Mutating a minibinder against a PAAR domain-containing protein

The target was a PAAR domain-containing protein from Pseudomonas carnis.

Target sequence: MPAVVLIGHDHDCPMCGPTTINSGTRNVIVNGRAVALVGDTLGCGAVITSGSPSMTVNGKAVARVGDTSNHEGVLENGDASWLIN

Starting minibinder: SGMSEEALLELLSEQAKENLGDDPKAQEVVLELYRKLVKAFLENPDEAAVNAVAKKLADEAEAKLEGKVSEETKETARDVVQAGILVLFSKGMA

Predicted structure:
Amino acid sequence: MPAVVLIGHDHDCPMCGPTTINSGTRNVIVNGRAVALVGDTLGCGAVITSGSPSMTVNGKAVARVGDTSNHEGVLENGDASWLIN
Amino acid sequence: SGMSEEALLELLSEQAKENLGDDPKAQEVVLELYRKLVKAFLENPDEAAVNAVAKKLADEAEAKLEGKVSEETKETARDVVQAGILVLFSKGMA
């Protein structure tokens, strides 16, 4: 089960280089950090494009390690204490 | 899974406190709905089934808080109820 991705997690964007998860759901906080969903952004402007097939918040899938961006990135970092499919 | 209803509710209560702060009406409504979500999870811990219940309970949270808290608090409570599935399937299956 992959780890949930939170605001501030590091990412190495293929197009932009080092960046972080820049946004998340404003109201779902895990370990003091917002959970990122499909449609959230990275600091470089990339948008998260995939997430959990079964877990949604406000109609948007929860992002995990292994999910993708529209800059052809793959999210590498998450909170290993929070695992979901 | 080995967690009791009360143990799962304690985890969810921590999540509600972190996300809603000290709004007593929102806390009361969210905790009531979390108890229903926990019972659904314990009865059938299927992600799709419990997610459908969570969406329904989130709608109920919004309805119960309409006109009683700020729009921001109402929207937060809705999101917090729906997000309870993260606690249940991350921690409750362990």

All structures and binding effects described here were predicted by computation, not measured in experiments.

Round 1. Mutating glutamate 47 to glutamine (helix 3) and glutamine 82 to serine (helix 4) raised predicted affinity, and this design became the current lead. Gln47 kept the hydrogen bond to target Ser54 and traded contact with Met55 for packing on Ile84 and Asn85, plus a bond to the Asn85 backbone. Binder Ser82 lost glutamine's backbone bonds to target Thr56 and Asn58. The new contacts at 47 may have outweighed that loss, though neither mutation was isolated.

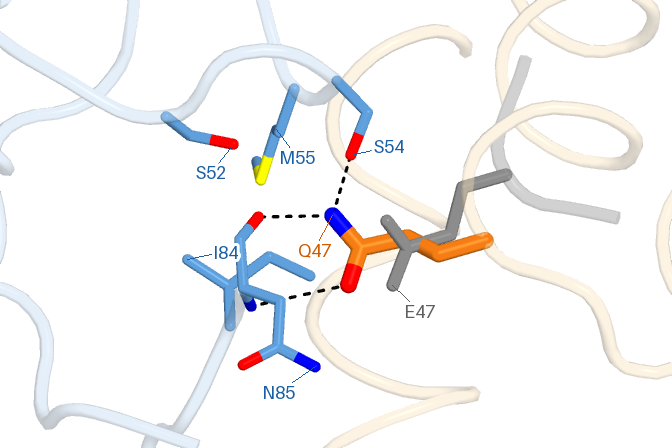
Glutamate 47 to glutamine near target Ser54, Met55, Ile84 and Asn85, with the old side chain gray, the new one orange and target residues blue. Each close-up shows one of several predicted models, with close polar atoms joined by dashes; the text goes by what most predictions agree on, which may be fewer bonds.

Round 2. With glutamine 15 to phenylalanine, in helix 1, the binder was predicted to bind more tightly, and the mutation was kept. Gln15 had no stable target contact in the current lead, whereas the ring grazed target Val28, Ile29 and Val30. A nonpolar side chain plausibly suited this hydrophobic stretch.

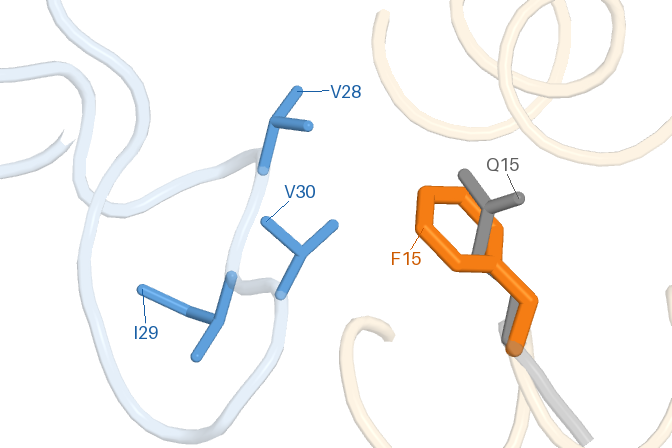
Glutamine 15 to phenylalanine beside target Val28, Ile29 and Val30.

Round 3. Glutamine 47 to glutamate, threonine 76 to methionine and alanine 83 to serine together lowered predicted affinity and were dropped. Glu47 retained glutamine's contacts. On helix 4, Met76 lost threonine's hydrogen bond to target Asn27, and the more polar Ser83 only brushed target Val28, where alanine had packed. Any of the three could have contributed.

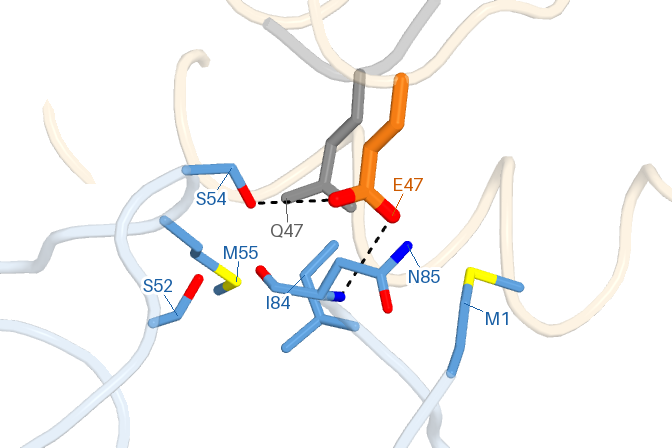
Glutamine 47 to glutamate near target Ser54, Met55, Ile84 and Asn85.

Round 4. Alanine 7 to glutamate, in helix 1, left predicted affinity essentially unchanged and was not adopted. Neither side chain made lasting contact with the target.

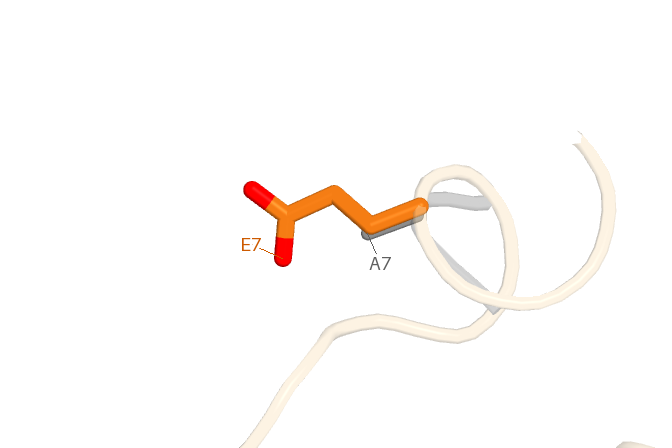
Alanine 7 to glutamate, with no target residue close enough to draw.

Round 5. Serine 82 to threonine and leucine 86 to proline, both in helix 4, made predicted affinity fall sharply, so the current lead stayed. Ser82 had only skimmed target Thr56, but Leu86 had packed against target Met55 and Trp82. The variant could not be reliably placed on the target. Proline, which lacks the backbone hydrogen a helix needs, was the likelier culprit.

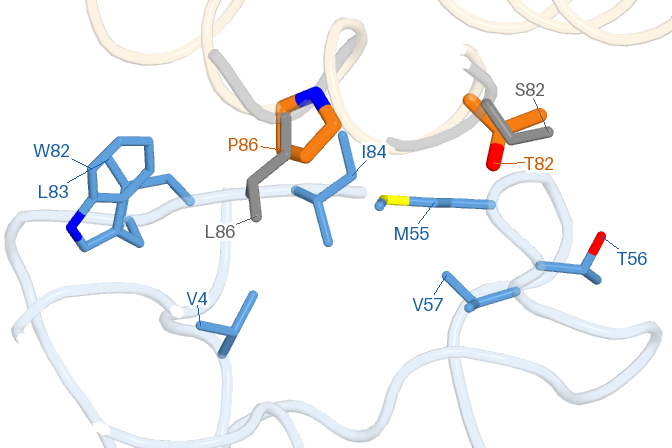
Leucine 86 to proline and serine 82 to threonine, laid onto the earlier design's pose near target Met55, Thr56, Trp82 and Ile84.

Round 6. After aspartate 79 to phenylalanine, in helix 4, the binder was predicted to bind more weakly, and the mutation was rejected. Aspartate had hydrogen-bonded to target Asn27 and the Asn58 backbone. The ring lay against both asparagines without bonding to either, and binder Thr76 stopped packing on Asn27. This polar patch appeared to favor a hydrogen-bonding partner.

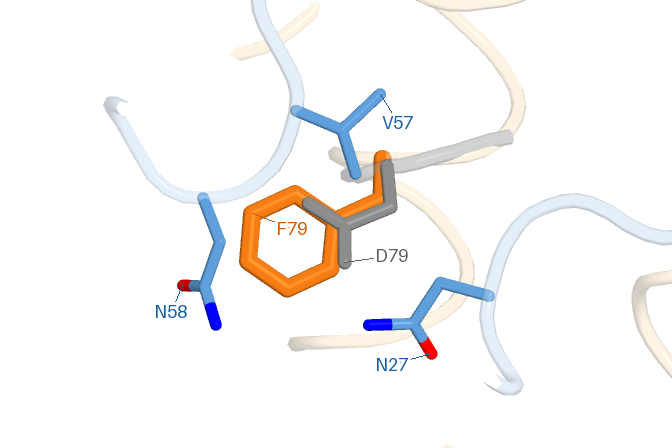
Aspartate 79 to phenylalanine beside target Asn27, Val57 and Asn58.

Round 7. Predicted affinity rose with isoleucine 85 to valine, in helix 4, giving a new current lead. Valine still packed on target Met55 but gave up Ile84, and binder Asp79 lost its bond to the target's Asn58 backbone. These losses did not explain the gain; the shorter side chain may simply have fitted more comfortably.

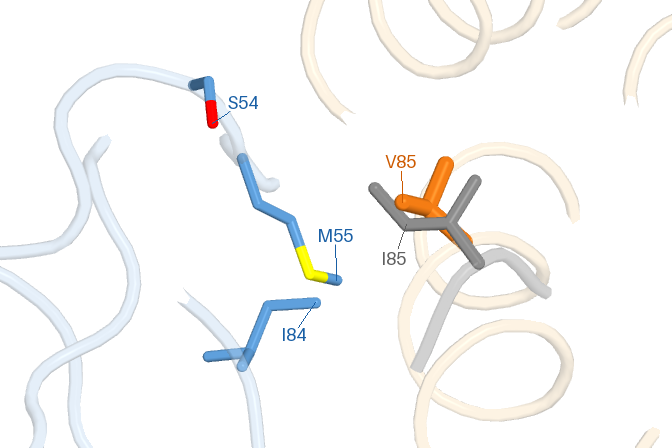
Isoleucine 85 to valine near target Ser54, Met55 and Ile84.

Round 8. Glutamine 47 to glutamate, this time alone, lowered predicted affinity and was discarded. Glu47 kept its contacts with target Ile84 and Asn85 but lost the Ser54 hydrogen bond, while binder Val85 came away from target Met55. Since the Ser54 bond had survived in round 3, charge offered a more consistent explanation. Asn85 ended the modelled target chain, and its terminal carboxylate may have repelled glutamate.

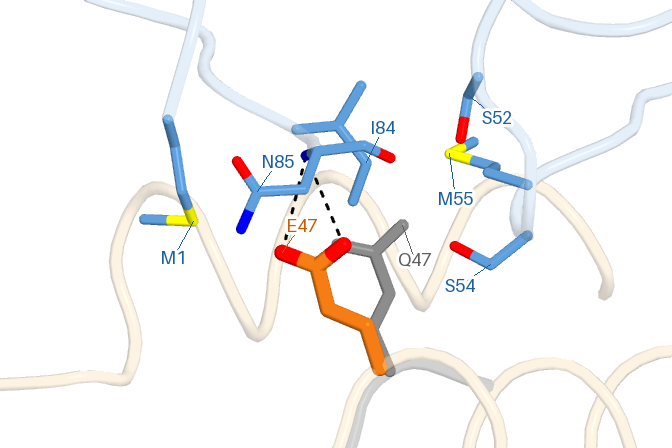
Glutamine 47 to glutamate beside target Ser54, Ile84 and Asn85.

Round 9. A variant combining glutamate 10 to alanine, glutamate 18 to glutamine and lysine 64 to glutamate was predicted to bind more tightly, and all three mutations were carried forward. None of these positions, two in helix 1 and one in helix 3, held a target contact before or after. Elsewhere, binder Asn51 moved its hydrogen bond from the target's Ser54 backbone to that of Thr56, and binder Leu86 gained packing on target Ile84. The benefit seemed indirect and could not be assigned to one mutation.

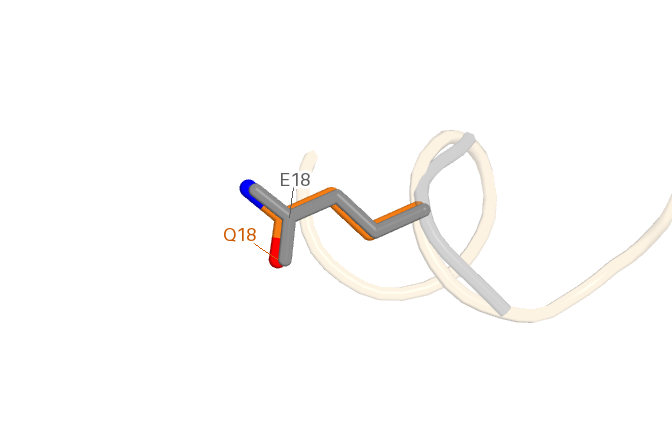
Glutamate 18 to glutamine, with no target residue within drawing range.

Round 10. Lysine 91 to asparagine, in helix 4, caused a large fall in predicted affinity and was not kept. Lysine had lain against target Trp82 and hydrogen-bonded to the Ser81 backbone. Asparagine made only glancing contact with Trp82, and binder Asn51 lost its bond to target Thr56. Lysine's length probably let it both cover the ring and reach the backbone.

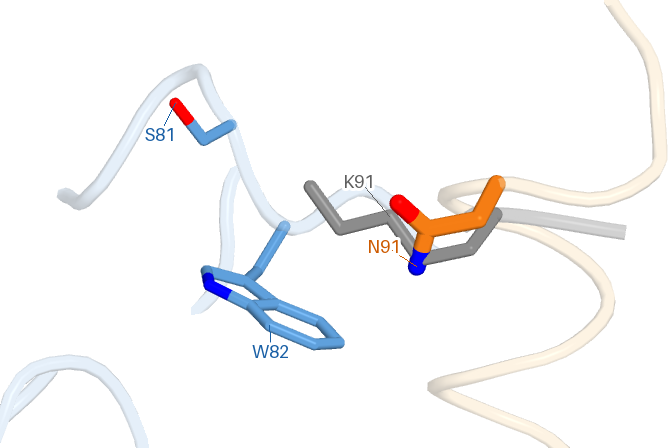
Lysine 91 to asparagine next to target Ser81 and Trp82.

Round 11. Predicted affinity held about level with lysine 68 to glutamate, and the current lead was retained. This loop position had no persistent target contact with either charge.

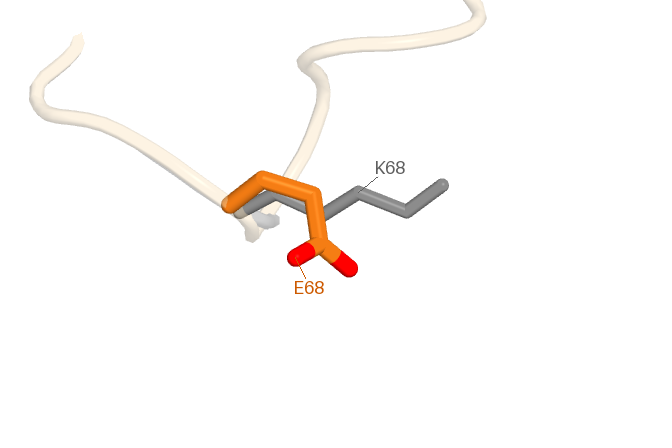
Lysine 68 to glutamate, with no target residue near enough to show.

Round 12. Aspartate 59 to alanine, in helix 3, raised predicted affinity and entered the current lead. Neither residue engaged the target, although binder Arg78 began packing on target Asn58. Alanine favors helices more than aspartate does and may have steadied the fold, but the contacts did not establish a cause.

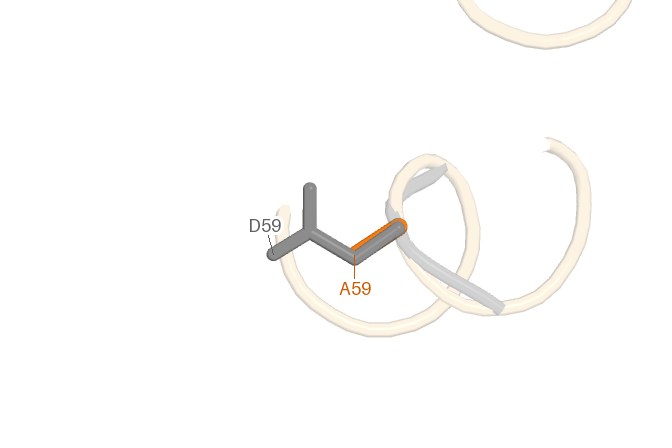
Aspartate 59 to alanine, with no target residue close enough to appear.

Round 13. Carrying valine 85 to tyrosine and leucine 86 to phenylalanine, the binder was predicted to bind far more weakly, and the pair was dropped. Both original side chains had packed on target Met55, with Leu86 also reaching Trp82 and Ile84. No dependable binding arrangement emerged, suggesting that one or both rings were too bulky for this hydrophobic patch.

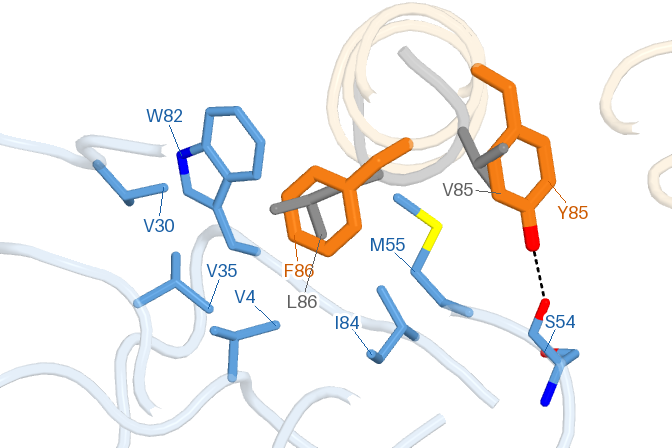
Valine 85 to tyrosine and leucine 86 to phenylalanine near target Met55, Trp82 and Ile84.

Round 14. Predicted affinity fell steeply with leucine 86 to threonine and phenylalanine 89 to tyrosine, both in helix 4, and neither was adopted. The variant's placement was too uncertain to assign contacts. Phe89 had only lightly touched target Met1, Leu83 and Ile84, so replacing the well-packed leucine with a short polar residue plausibly mattered more. Every replacement of Leu86 had, however, come with a second mutation.

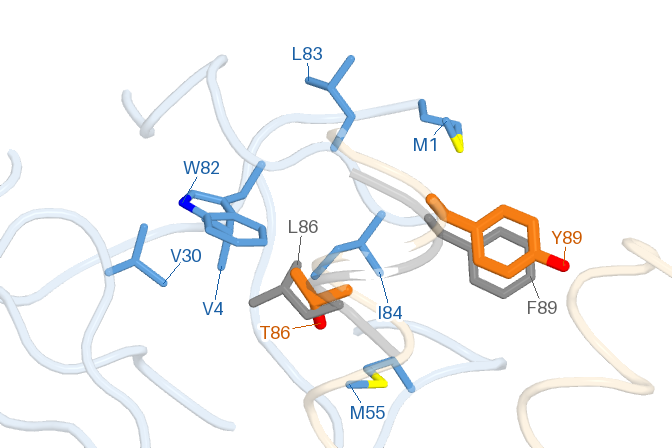
Leucine 86 to threonine and phenylalanine 89 to tyrosine near target Met1, Met55, Trp82, Leu83 and Ile84.

Round 15. Glycine 2 to serine, alanine 48 to lysine and valine 85 to glutamate gave a design predicted to bind much more weakly, which was set aside. Position 2, in a loop, stayed out of contact, and Lys48 in helix 3 lost alanine's faint touch on target Ser54. Glu85 still packed on target Met55, possibly at the cost of burying a charge. Binder Asn51 lost its hold on target Met55 and Thr56, and new contacts elsewhere evidently did not compensate. The individual effects were not separated.

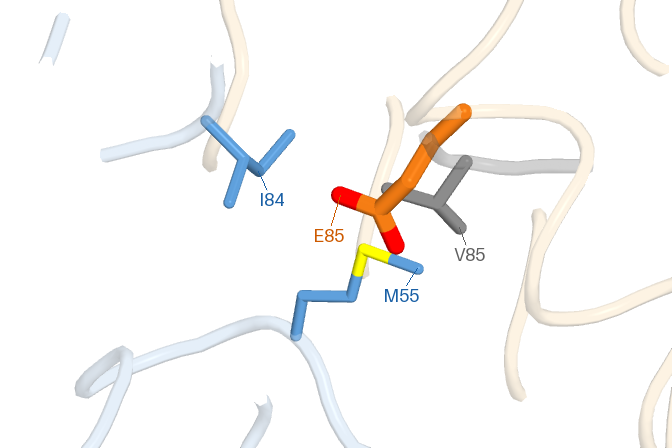
Valine 85 to glutamate beside target Met55 and Ile84.

Round 16. Serine 90 to tyrosine, in helix 4, lowered predicted affinity greatly and was rejected. Serine had sat against target Trp82 while hydrogen-bonding to the Leu83 backbone. With tyrosine, no trustworthy complex was obtained, probably because the ring could not fit where the small hydroxyl had.

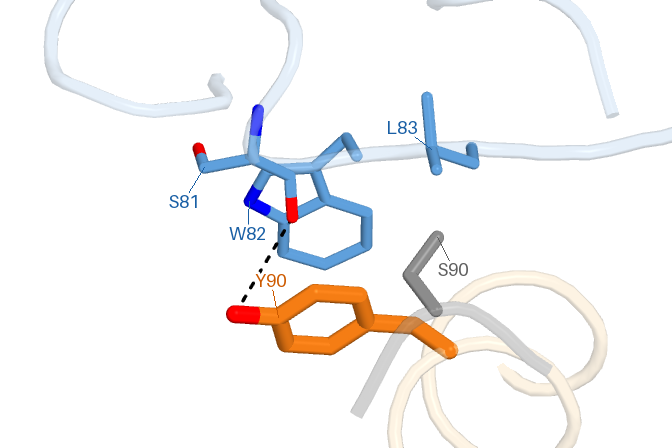
Serine 90 to tyrosine near target Ser81, Trp82 and Leu83.

The best design was the lead from round 12, carrying Ala10, Phe15, Gln18, Gln47, Ala59, Glu64, Ser82 and Val85. It was predicted to bind far more tightly than the starting minibinder, with a confidently modelled interface.

Final minibinder: SGMSEEALLALLSEFAKQNLGDDPKAQEVVLELYRKLVKAFLENPDQAAVNAVAKKLAAEAEAELEGKVSEETKETARDVVSAGVLVLFSKGMA

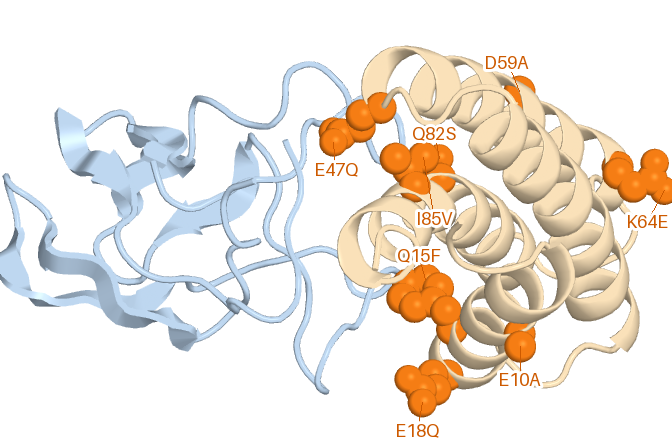
The whole final complex, with the target pale blue, the binder pale orange and side chains that differ from the start as orange spheres.

The predictions favored a binder whose helix 4 carried most of the interface with the target's loops. Binder Ala83, Val85, Leu86 and Val87 supplied compact nonpolar side chains for target Val28, Met55, Trp82 and Ile84. Beside Trp82, the preference was for a small hydrogen-bonding serine at binder position 90 and a long lysine at 91, both bonding to target backbone. Target Asn27 was best served by polar partners, binder Thr76 and Asp79. On helix 3, neutral amides at 47 and 51 engaged target Ser54 to Thr56 and the chain's end. On helix 1, Asn19 bonded to the target's Ile29 backbone, and phenylalanine was preferred over glutamine at 15.

The predictions argued against glutamate at binder position 47, aromatic rings at 79 or 90, and shortening Lys91 to asparagine. On evidence from combined mutations only, they also disfavored bulk or charge at 85 and replacing Leu86.